Substitutions in a minibinder against an Enterobacterales immunity protein

The target is immunity protein 10 of a polymorphic toxin system from Enterobacterales: MISTKKIDAICVNCSDEDDVLTLAVGDDNSDPKNFFIIGRFDEDDFSVDECIGFQNESTQYEIPSAIEYVELNDKELVVTVNDMASNEAGAKSFHAIFKTTIDKTKIKQFLHAIFKDSSTKLNIN

The starting design is a three-helix minibinder of 65 residues: SEEMRELQMKVAFKLLFIAINFGEDYALKALARLGRELGFTEEEVEETREMLMEMLERARRKFGQ

The predicted pose of the binder on its target:
Amino acid sequence: MISTKKIDAICVNCSDEDDVLTLAVGDDNSDPKNFFIIGRFDEDDFSVDECIGFQNESTQYEIPSAIEYVELNDKELVVTVNDMASNEAGAKSFHAIFKTTIDKTKIKQFLHAIFKDSSTKLNIN
Amino acid sequence: SEEMRELQMKVAFKLLFIAINFGEDYALKALARLGRELGFTEEEVEETREMLMEMLERARRKFGQ
Repeated sequence: MISTKKIDAICVNCSDEDDVLTLAVGDDNSDPKNFFIIGRFDEDDFSVDECIGFQNESTQYEIPSAIEYVELNDKELVVTVNDMASNEAGAKSFHAIFKTTIDKTKIKQFLHAIFKDSSTKLNIN
Repeated sequence: SEEMRELQMKVAFKLLFIAINFGEDYALKALARLGRELGFTEEEVEETREMLMEMLERARRKFGQ
């Protein structure tokens, strides 16, 4: 396990499919070697944090309640996960460095929607 | 079994996010890899693929085309 993993974000995608909210980054649009996906799907019997998950190329499943901290600025999206998730995902912090034109307003909107009422700390600049 | 079906549903749900964001071909490659890692039989992989395709069809009919 390493402390920080960098991802060349060639793909940055925000999706709302049947109330499943996702934000995905990857080093290719259709054949990434490195990616992560943040997802939210609300269910009545689960806490807000349990409805929010993290996955990447190394995880077998989406990991609920995994995300401690998210930072967005003009250059990158940083996602920091808890210790349990880091063992499976391979790093504590994931730095998606934007290598494509992004829609920062859309990314901000999705981050606020995904993490609404969650314990995750957001730092959006 | 009920335990196996639950596991297959979790895998299908992970793959749904992958398919939405990176495409079906990549999701199917990921299914093959995860199936091997998790010890799925060929039948179990195919059942999981059917779950994934059903989820994708439902989502596309509503929003995608």

The binder lays its first helix across target strands that carry Val20, Thr22, Ala24, Phe35 and Ile37. Around them lie the target's acidic Glu17 and Asp18, a loop containing Pro32, and another containing Gln60, Tyr61 and Glu62. All structures and binding outcomes here are computational predictions, and none comes from an assay. Each mutant is made from and compared with the current lead, initially the starting design.

1. What happens when Ile18His and Asn21Tyr are made together in helix 1? Predicted binding is much weaker. In the current lead, Ile18 rests against target Phe35, while Asn21 hydrogen-bonds to target Asn13 and Thr22. The mutant cannot be placed reliably on the target. The new rings may fit poorly against the strands, but their effects cannot be separated here.

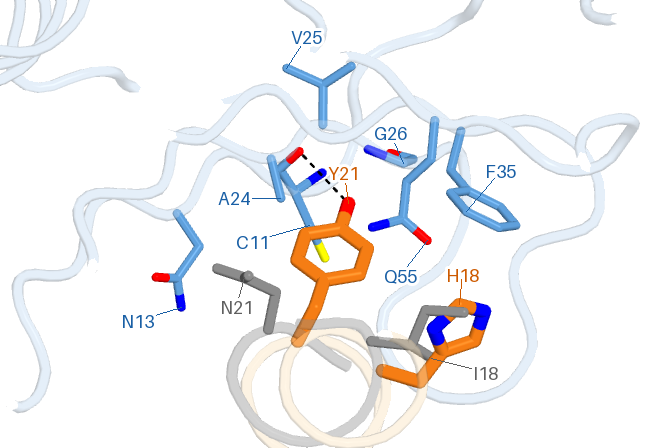
Ile18His and Asn21Tyr near target Asn13, Ala24 and Phe35, with old side chains in gray, new ones in orange and target residues in blue. Throughout, dashed lines are the polar contacts of just the one model drawn; only those that persist from model to model count as bonds in the text.

2. How does helix 1 respond to Lys10Tyr with Phe22Gln? The pair is predicted to be strongly deleterious. Lys10 ordinarily lies against target Tyr61, and Phe22 fills a largely nonpolar patch that includes target Ala24, Pro32, Phe35 and Ile37. No dependable bound arrangement emerges. Polar glutamine is probably a poor match for that patch, although the tyrosine may contribute.

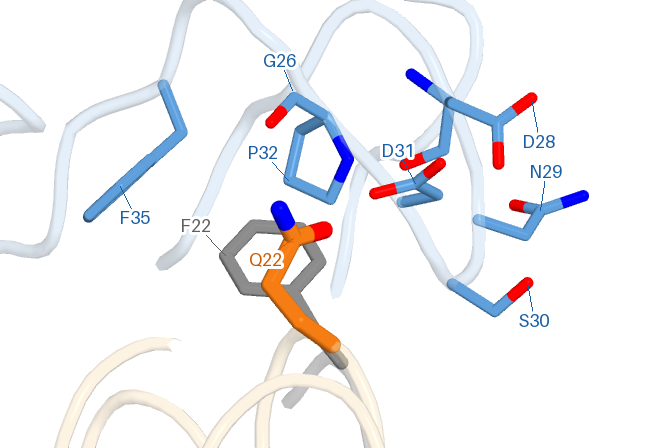
Phe22Gln, overlaid on the earlier design's pose, near target Gly26, Pro32 and Phe35.

3. What about Phe17Leu with Phe22Glu? This mutant is a far poorer predicted binder. Helix 1 gives up both the ring at 22 and the ring that meets target Val20, Thr22, Ile37 and Glu62, and its new contacts are uncertain. Burying a charge among nonpolar groups is costly, which makes the glutamate a plausible but unproven cause.

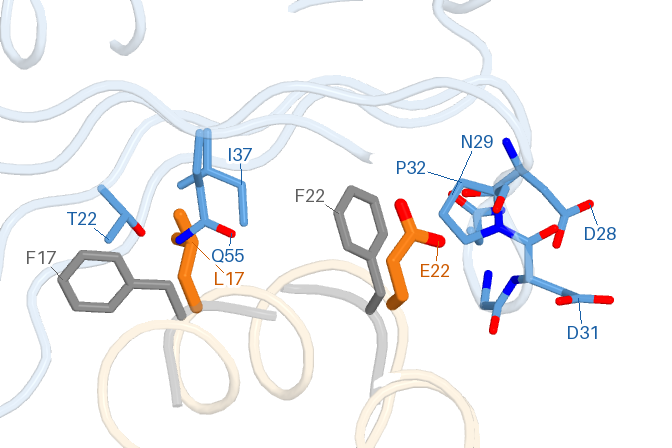
Phe17Leu and Phe22Glu, overlaid on the earlier design's pose, near target Thr22, Pro32 and Ile37.

4. What do the neighboring substitutions Leu16Phe and Phe17Trp do in helix 1? They are predicted to strengthen binding, and the mutant becomes the current lead. Leu16 has no steady partner, whereas Phe16 reaches target Val20. Trp17 keeps the old ring's contacts and adds target Ile38, Gly39, Gly53 and Gln55. Elsewhere, binder Phe13 meets target Val20, and binder Arg58 forms a salt bridge with target Asp18. Better coverage of the strands may explain the gain, though neither substitution is tested alone.

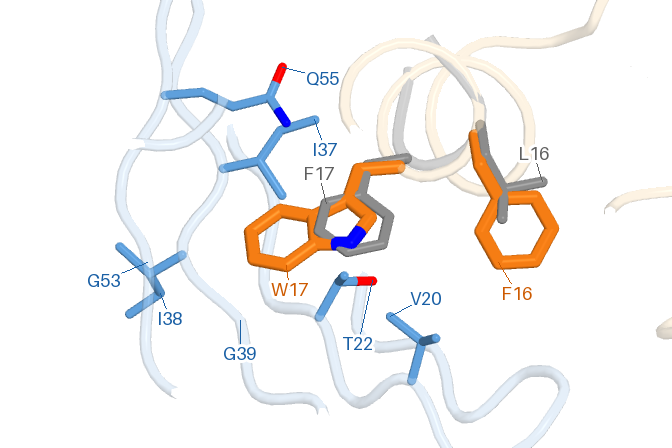
Leu16Phe and Phe17Trp with target Val20, Thr22, Ile37, Gly39 and Gln55.

5. What is the effect of Asn21Tyr by itself? It is predicted to weaken binding greatly. The small amide of Asn21 sits against target Ala24 and hydrogen-bonds to target Asn13 and Thr22, while the tyrosine version yields no trustworthy complex. The ring is presumably too large to take over that role, and could alone account for the result of mutant 1.

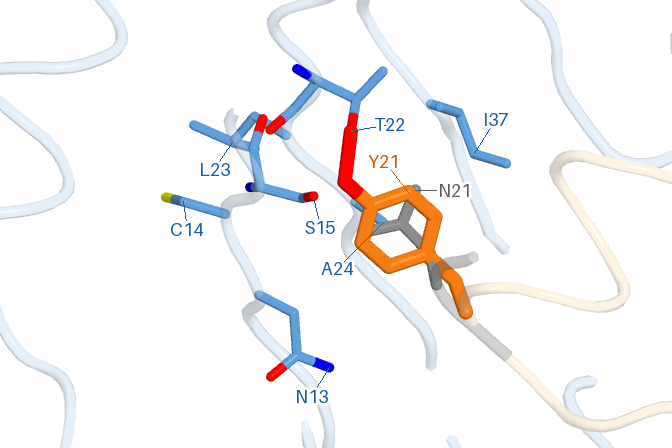
Asn21Tyr with target Asn13, Ser15, Thr22 and Ala24.

6. How does Phe22Ile fare alongside Tyr26Glu in helix 2? Predicted binding is far weaker. Both original rings touch target Pro32 and Phe35, and Tyr26 also hydrogen-bonds to the Pro32 backbone. The mutant's position on the target is unresolved. Isoleucine may cover the patch less well than a flat ring, and glutamate may be repelled by target Asp31.

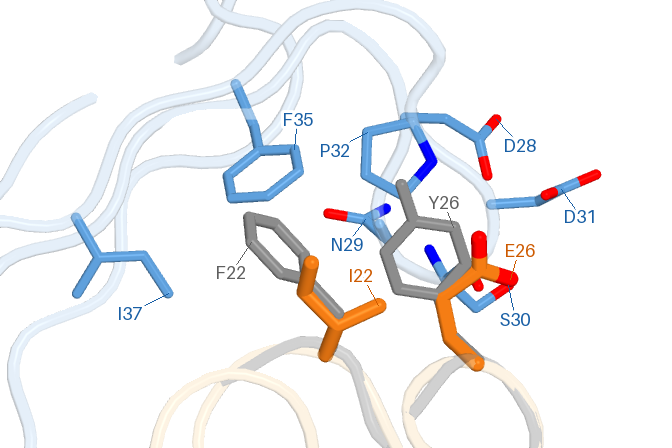
Phe22Ile and Tyr26Glu, overlaid on the earlier design's pose, near target Asp31, Pro32 and Phe35.

7. What follows from Trp17Lys, which exchanges a ring for a positive charge? It is predicted to be beneficial and is carried forward. Lys17 gives up tryptophan's extra contacts but still lies along target Val20, Thr22 and Ile37, and it adds a salt bridge to target Glu62. Its hydrocarbon stem seems to supply enough packing while its tip pairs with the acid. Nearby, binder Lys14 trades some hydrogen bonds for a bond to the target Gln60 backbone, and binder Leu38 meets target Tyr61.

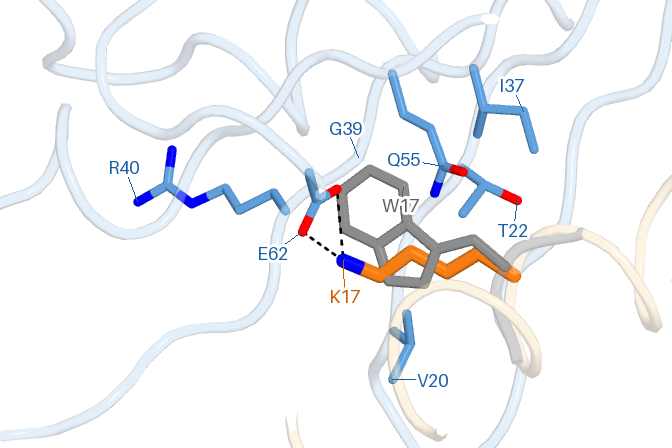
Trp17Lys with target Val20, Thr22, Ile37 and Glu62.

8. What if helix 2 receives Tyr26Ile and Leu38Ala? The result is a much poorer predicted binder. Ile26 stays against target Asp31 and Pro32 but loses target Phe35 and the hydrogen bond to the Pro32 backbone. Ala38 only grazes target Gln60 and Tyr61, and binder Leu34 loses its contact with Gln60. Helix 2 may be less well seated, through either substitution or both.

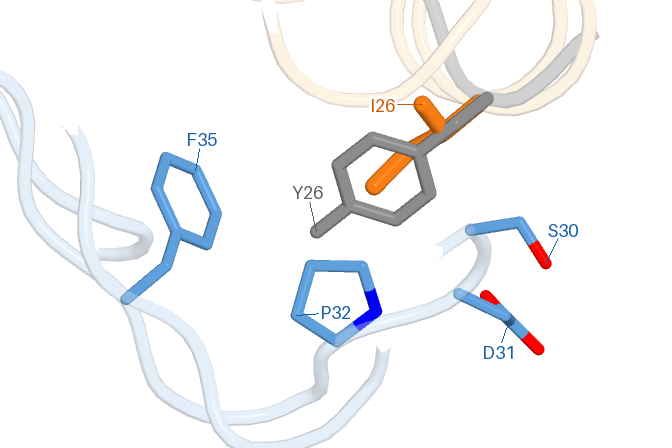
Tyr26Ile with target Ser30, Asp31, Pro32 and Phe35.

9. How do Leu34Ile in helix 2 and Phe63Arg in helix 3 perform together? Predicted binding is stronger, and both enter the current lead. Ile34 touches target Gln60 as leucine does. Arg63 keeps phenylalanine's contact with target Glu17 and adds a salt bridge to it, while binder Lys14 recovers its earlier hydrogen bonds. Charge pairing is an appealing explanation, but the isoleucine's share is unknown.

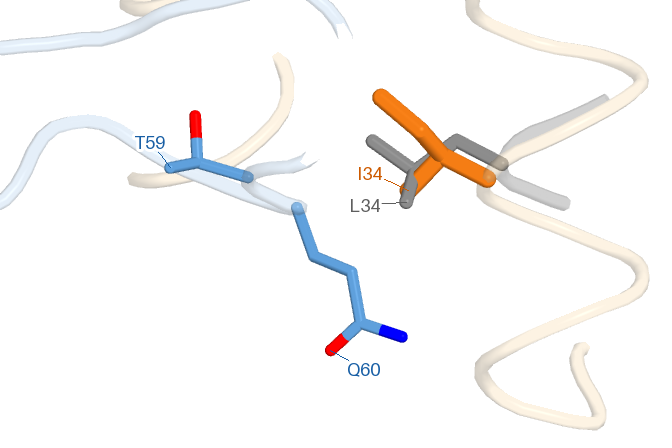
Leu34Ile with target Thr59 and Gln60.

10. What comes of Lys14Leu in helix 1 with Tyr26Met? The pair is predicted to be neutral and is not kept. Leu14 loses the side-chain hydrogen bonds to target Gln55, Asn56 and Thr59, but retains its backbone bond to Gln55 and its packing against target Gln55, Gln60 and Tyr61. Met26 still touches target Pro32 and Phe35, without tyrosine's hydrogen bond. The lost bonds may offer little over bonds to water.

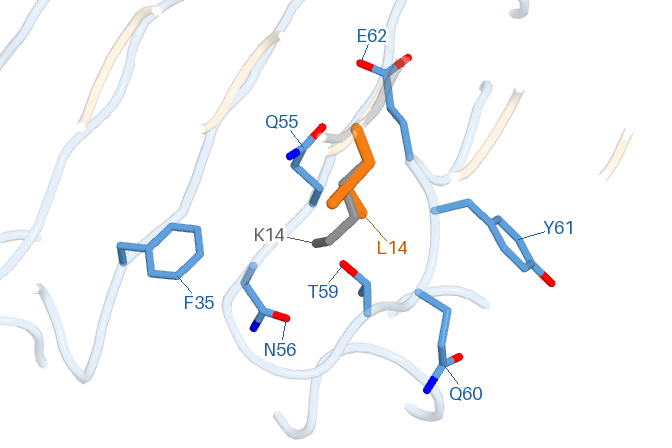
Lys14Leu with target Gln55, Asn56, Thr59, Gln60 and Tyr61.

11. What about Asn21Gly with Arg58Met in helix 3? This combination is predicted to weaken binding. Gly21 bonds to target Asn13 through its backbone but no longer reaches target Thr22 or Ala24. Met58 loses the salt bridge to target Asp18 and finds no lasting replacement. Either loss could matter, as could glycine's tendency to loosen a helix.

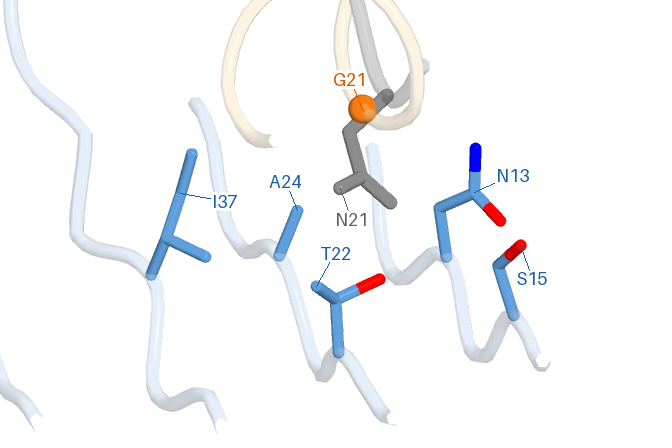
Asn21Gly with target Asn13, Thr22 and Ala24.

12. How do Phe16Tyr and Phe22Met compare with the current lead? Predicted binding is much weaker. Tyr16 stays on target Val20 and adds a hydrogen bond to the target Glu17 backbone. Met22 retains target Pro32, Phe35 and Ile37 but loses target Cys11, Ala24, Val25 and Gly26. Incomplete filling of this patch would fit the other mutants at 22, though each carries a second substitution.

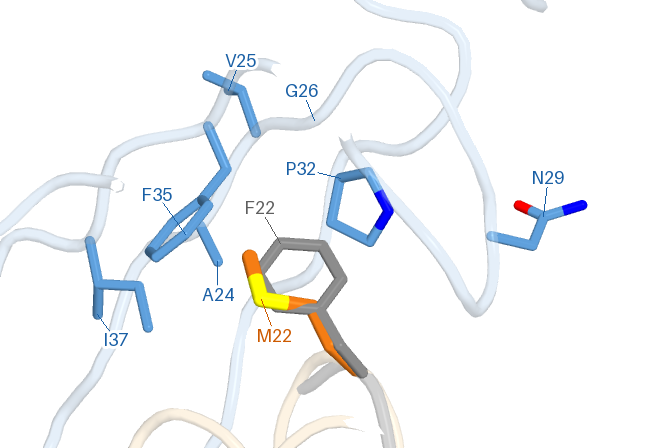
Phe22Met with target Ala24, Val25, Gly26, Pro32, Phe35 and Ile37.

13. What do Val11Gln in helix 1 and Arg63Lys bring? They are predicted to be neutral, so the current lead stands. Where valine only skims the loop, Gln11 bonds to the target Gln60 backbone and lies against target Tyr61, a gain perhaps offset by hydrogen bonds lost from binder Lys14. Lys63 preserves the salt bridge to target Glu17, suggesting that either positive side chain serves.

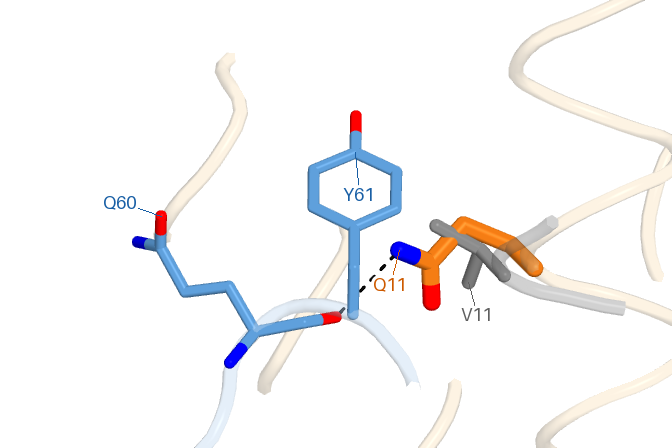
Val11Gln with target Gln60 and Tyr61.

14. What happens when Tyr26Ala is made alone? Predicted binding is about the same, and tyrosine is retained. Alanine merely brushes target Ser30 and Pro32, giving up tyrosine's packing and its bond to the Pro32 backbone. Those contacts appear dispensable. The result of mutant 8 may therefore reflect Leu38Ala, or something particular to isoleucine at 26.

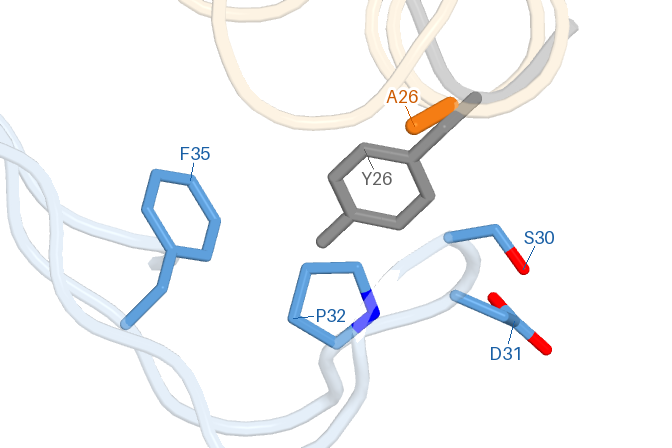
Tyr26Ala with target Ser30, Asp31, Pro32 and Phe35.

15. How does helix 3 respond to Ala59Phe? The substitution is predicted to be deleterious. Alanine hardly reaches target Glu17 and Asp18, whereas phenylalanine presses against Glu17. Meanwhile, binder Arg58 loses packing with target Asp18, and binder Lys17 with target Ile37. A bulky nonpolar group beside these acids may disturb more useful contacts.

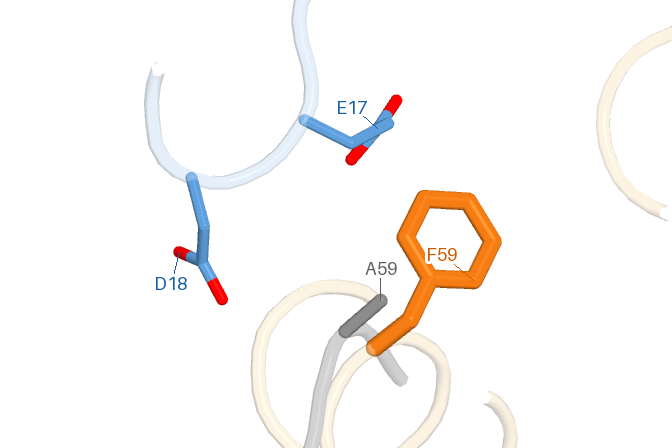
Ala59Phe with target Glu17 and Asp18.

16. What is the effect of Tyr26Val with Ile34His? The mutant is a poorer predicted binder. Val26 keeps only target Pro32, His34 still meets target Gln60, and binder Lys14 rearranges its hydrogen bonds. Since alanine is tolerated at 26, the missing ring is an unlikely cause. Histidine or valine's low helix propensity could be responsible, but the contacts do not settle it.

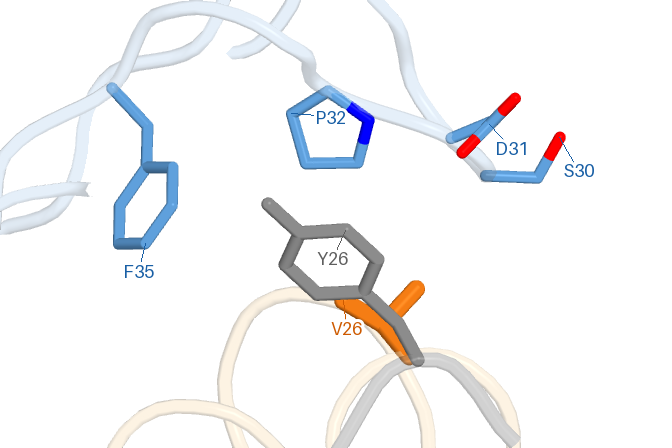
Tyr26Val with target Asp31, Pro32 and Phe35.

17. What if Lys14Arg accompanies Phe22Ser? The pair is predicted to be highly deleterious, and no credible bound structure results. Arginine preserves the charge that Lys14 holds near target Gln55 and Thr59, whereas small, polar serine cannot cover the patch around target Phe35. Since position 14 accepts leucine in mutant 10, serine is the likelier cause.

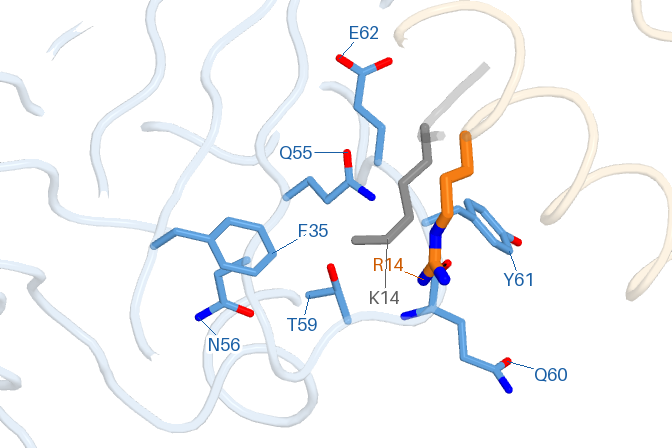
Lys14Arg with target Gln55, Asn56, Thr59 and Tyr61.

18. How do Lys17Phe and Ile20Arg fare in helix 1? They are predicted to weaken binding sharply. Arg20 keeps isoleucine's contact with target Glu17 and forms salt bridges to target Glu17 and Asp18, but Phe17 loses the bridge to target Glu62. Binder Phe13 and Phe16 also leave target Val20, and binder Asn21 loses its bond to target Thr22. The new charge pairs may come at the expense of the helix's fit.

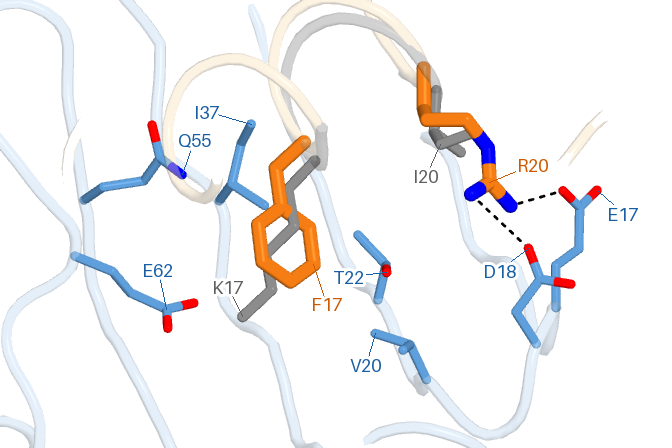
Lys17Phe and Ile20Arg with target Glu17, Asp18, Val20, Thr22 and Glu62.

19. What does Lys29Gln do in helix 2? It is predicted to be neutral and is not adopted. Both side chains make only glancing contact with target Asp31, so the lysine's charge probably contributes little there.

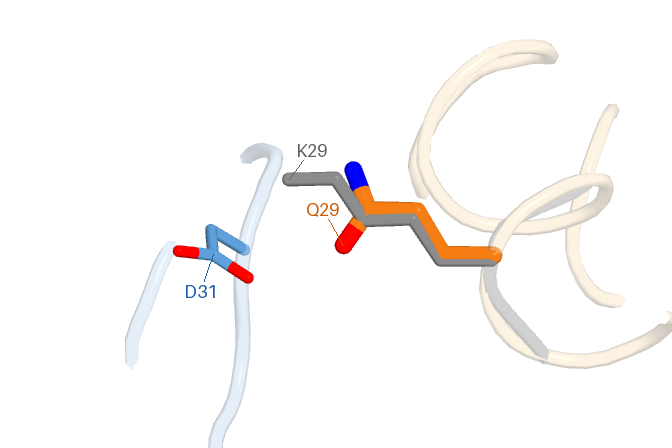
Lys29Gln with target Asp31.

The best design overall is mutant 9, a far better predicted binder than the start. It carries Leu16Phe, Phe17Lys, Leu34Ile and Phe63Arg: SEEMRELQMKVAFKLFKIAINFGEDYALKALARIGRELGFTEEEVEETREMLMEMLERARRKRGQ

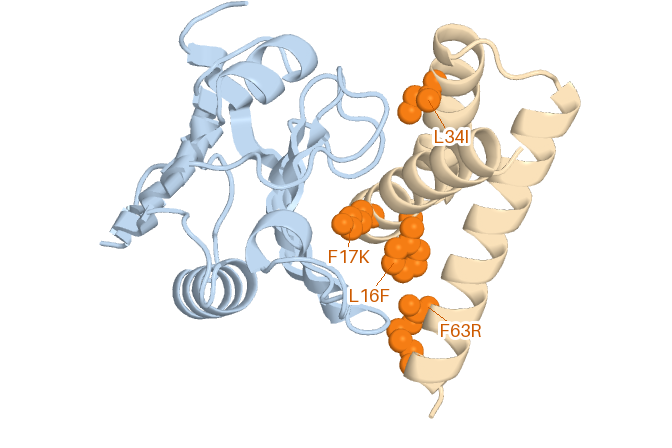
The final complex, with the target in pale blue, the binder in pale orange and side chains that differ from the start as orange spheres.

Against this target, the predictions favor an interface centered on helix 1. They favor phenylalanine at binder position 22, filling the patch around target Ala24, Phe35 and Ile37, and asparagine at 21, bonding to target Asn13 and Thr22. Lysine is preferred at 17, where it both packs and pairs with target Glu62. With less certainty, because the evidence comes from paired substitutions, they favor phenylalanine at 16 over target Val20, aliphatic side chains at 34 and 38 beside target Gln60, and positive charges at 58 and 63 facing target Asp18 and Glu17.

Binder positions 11, 14, 26 and 29 appear more permissive, although both mutants with a beta-branched residue at 26 are poorer predicted binders. The predictions argue against smaller or polar replacements at 22, bulky rings at 21 or 59, and added salt bridges that cost helix 1 its contacts with the strands.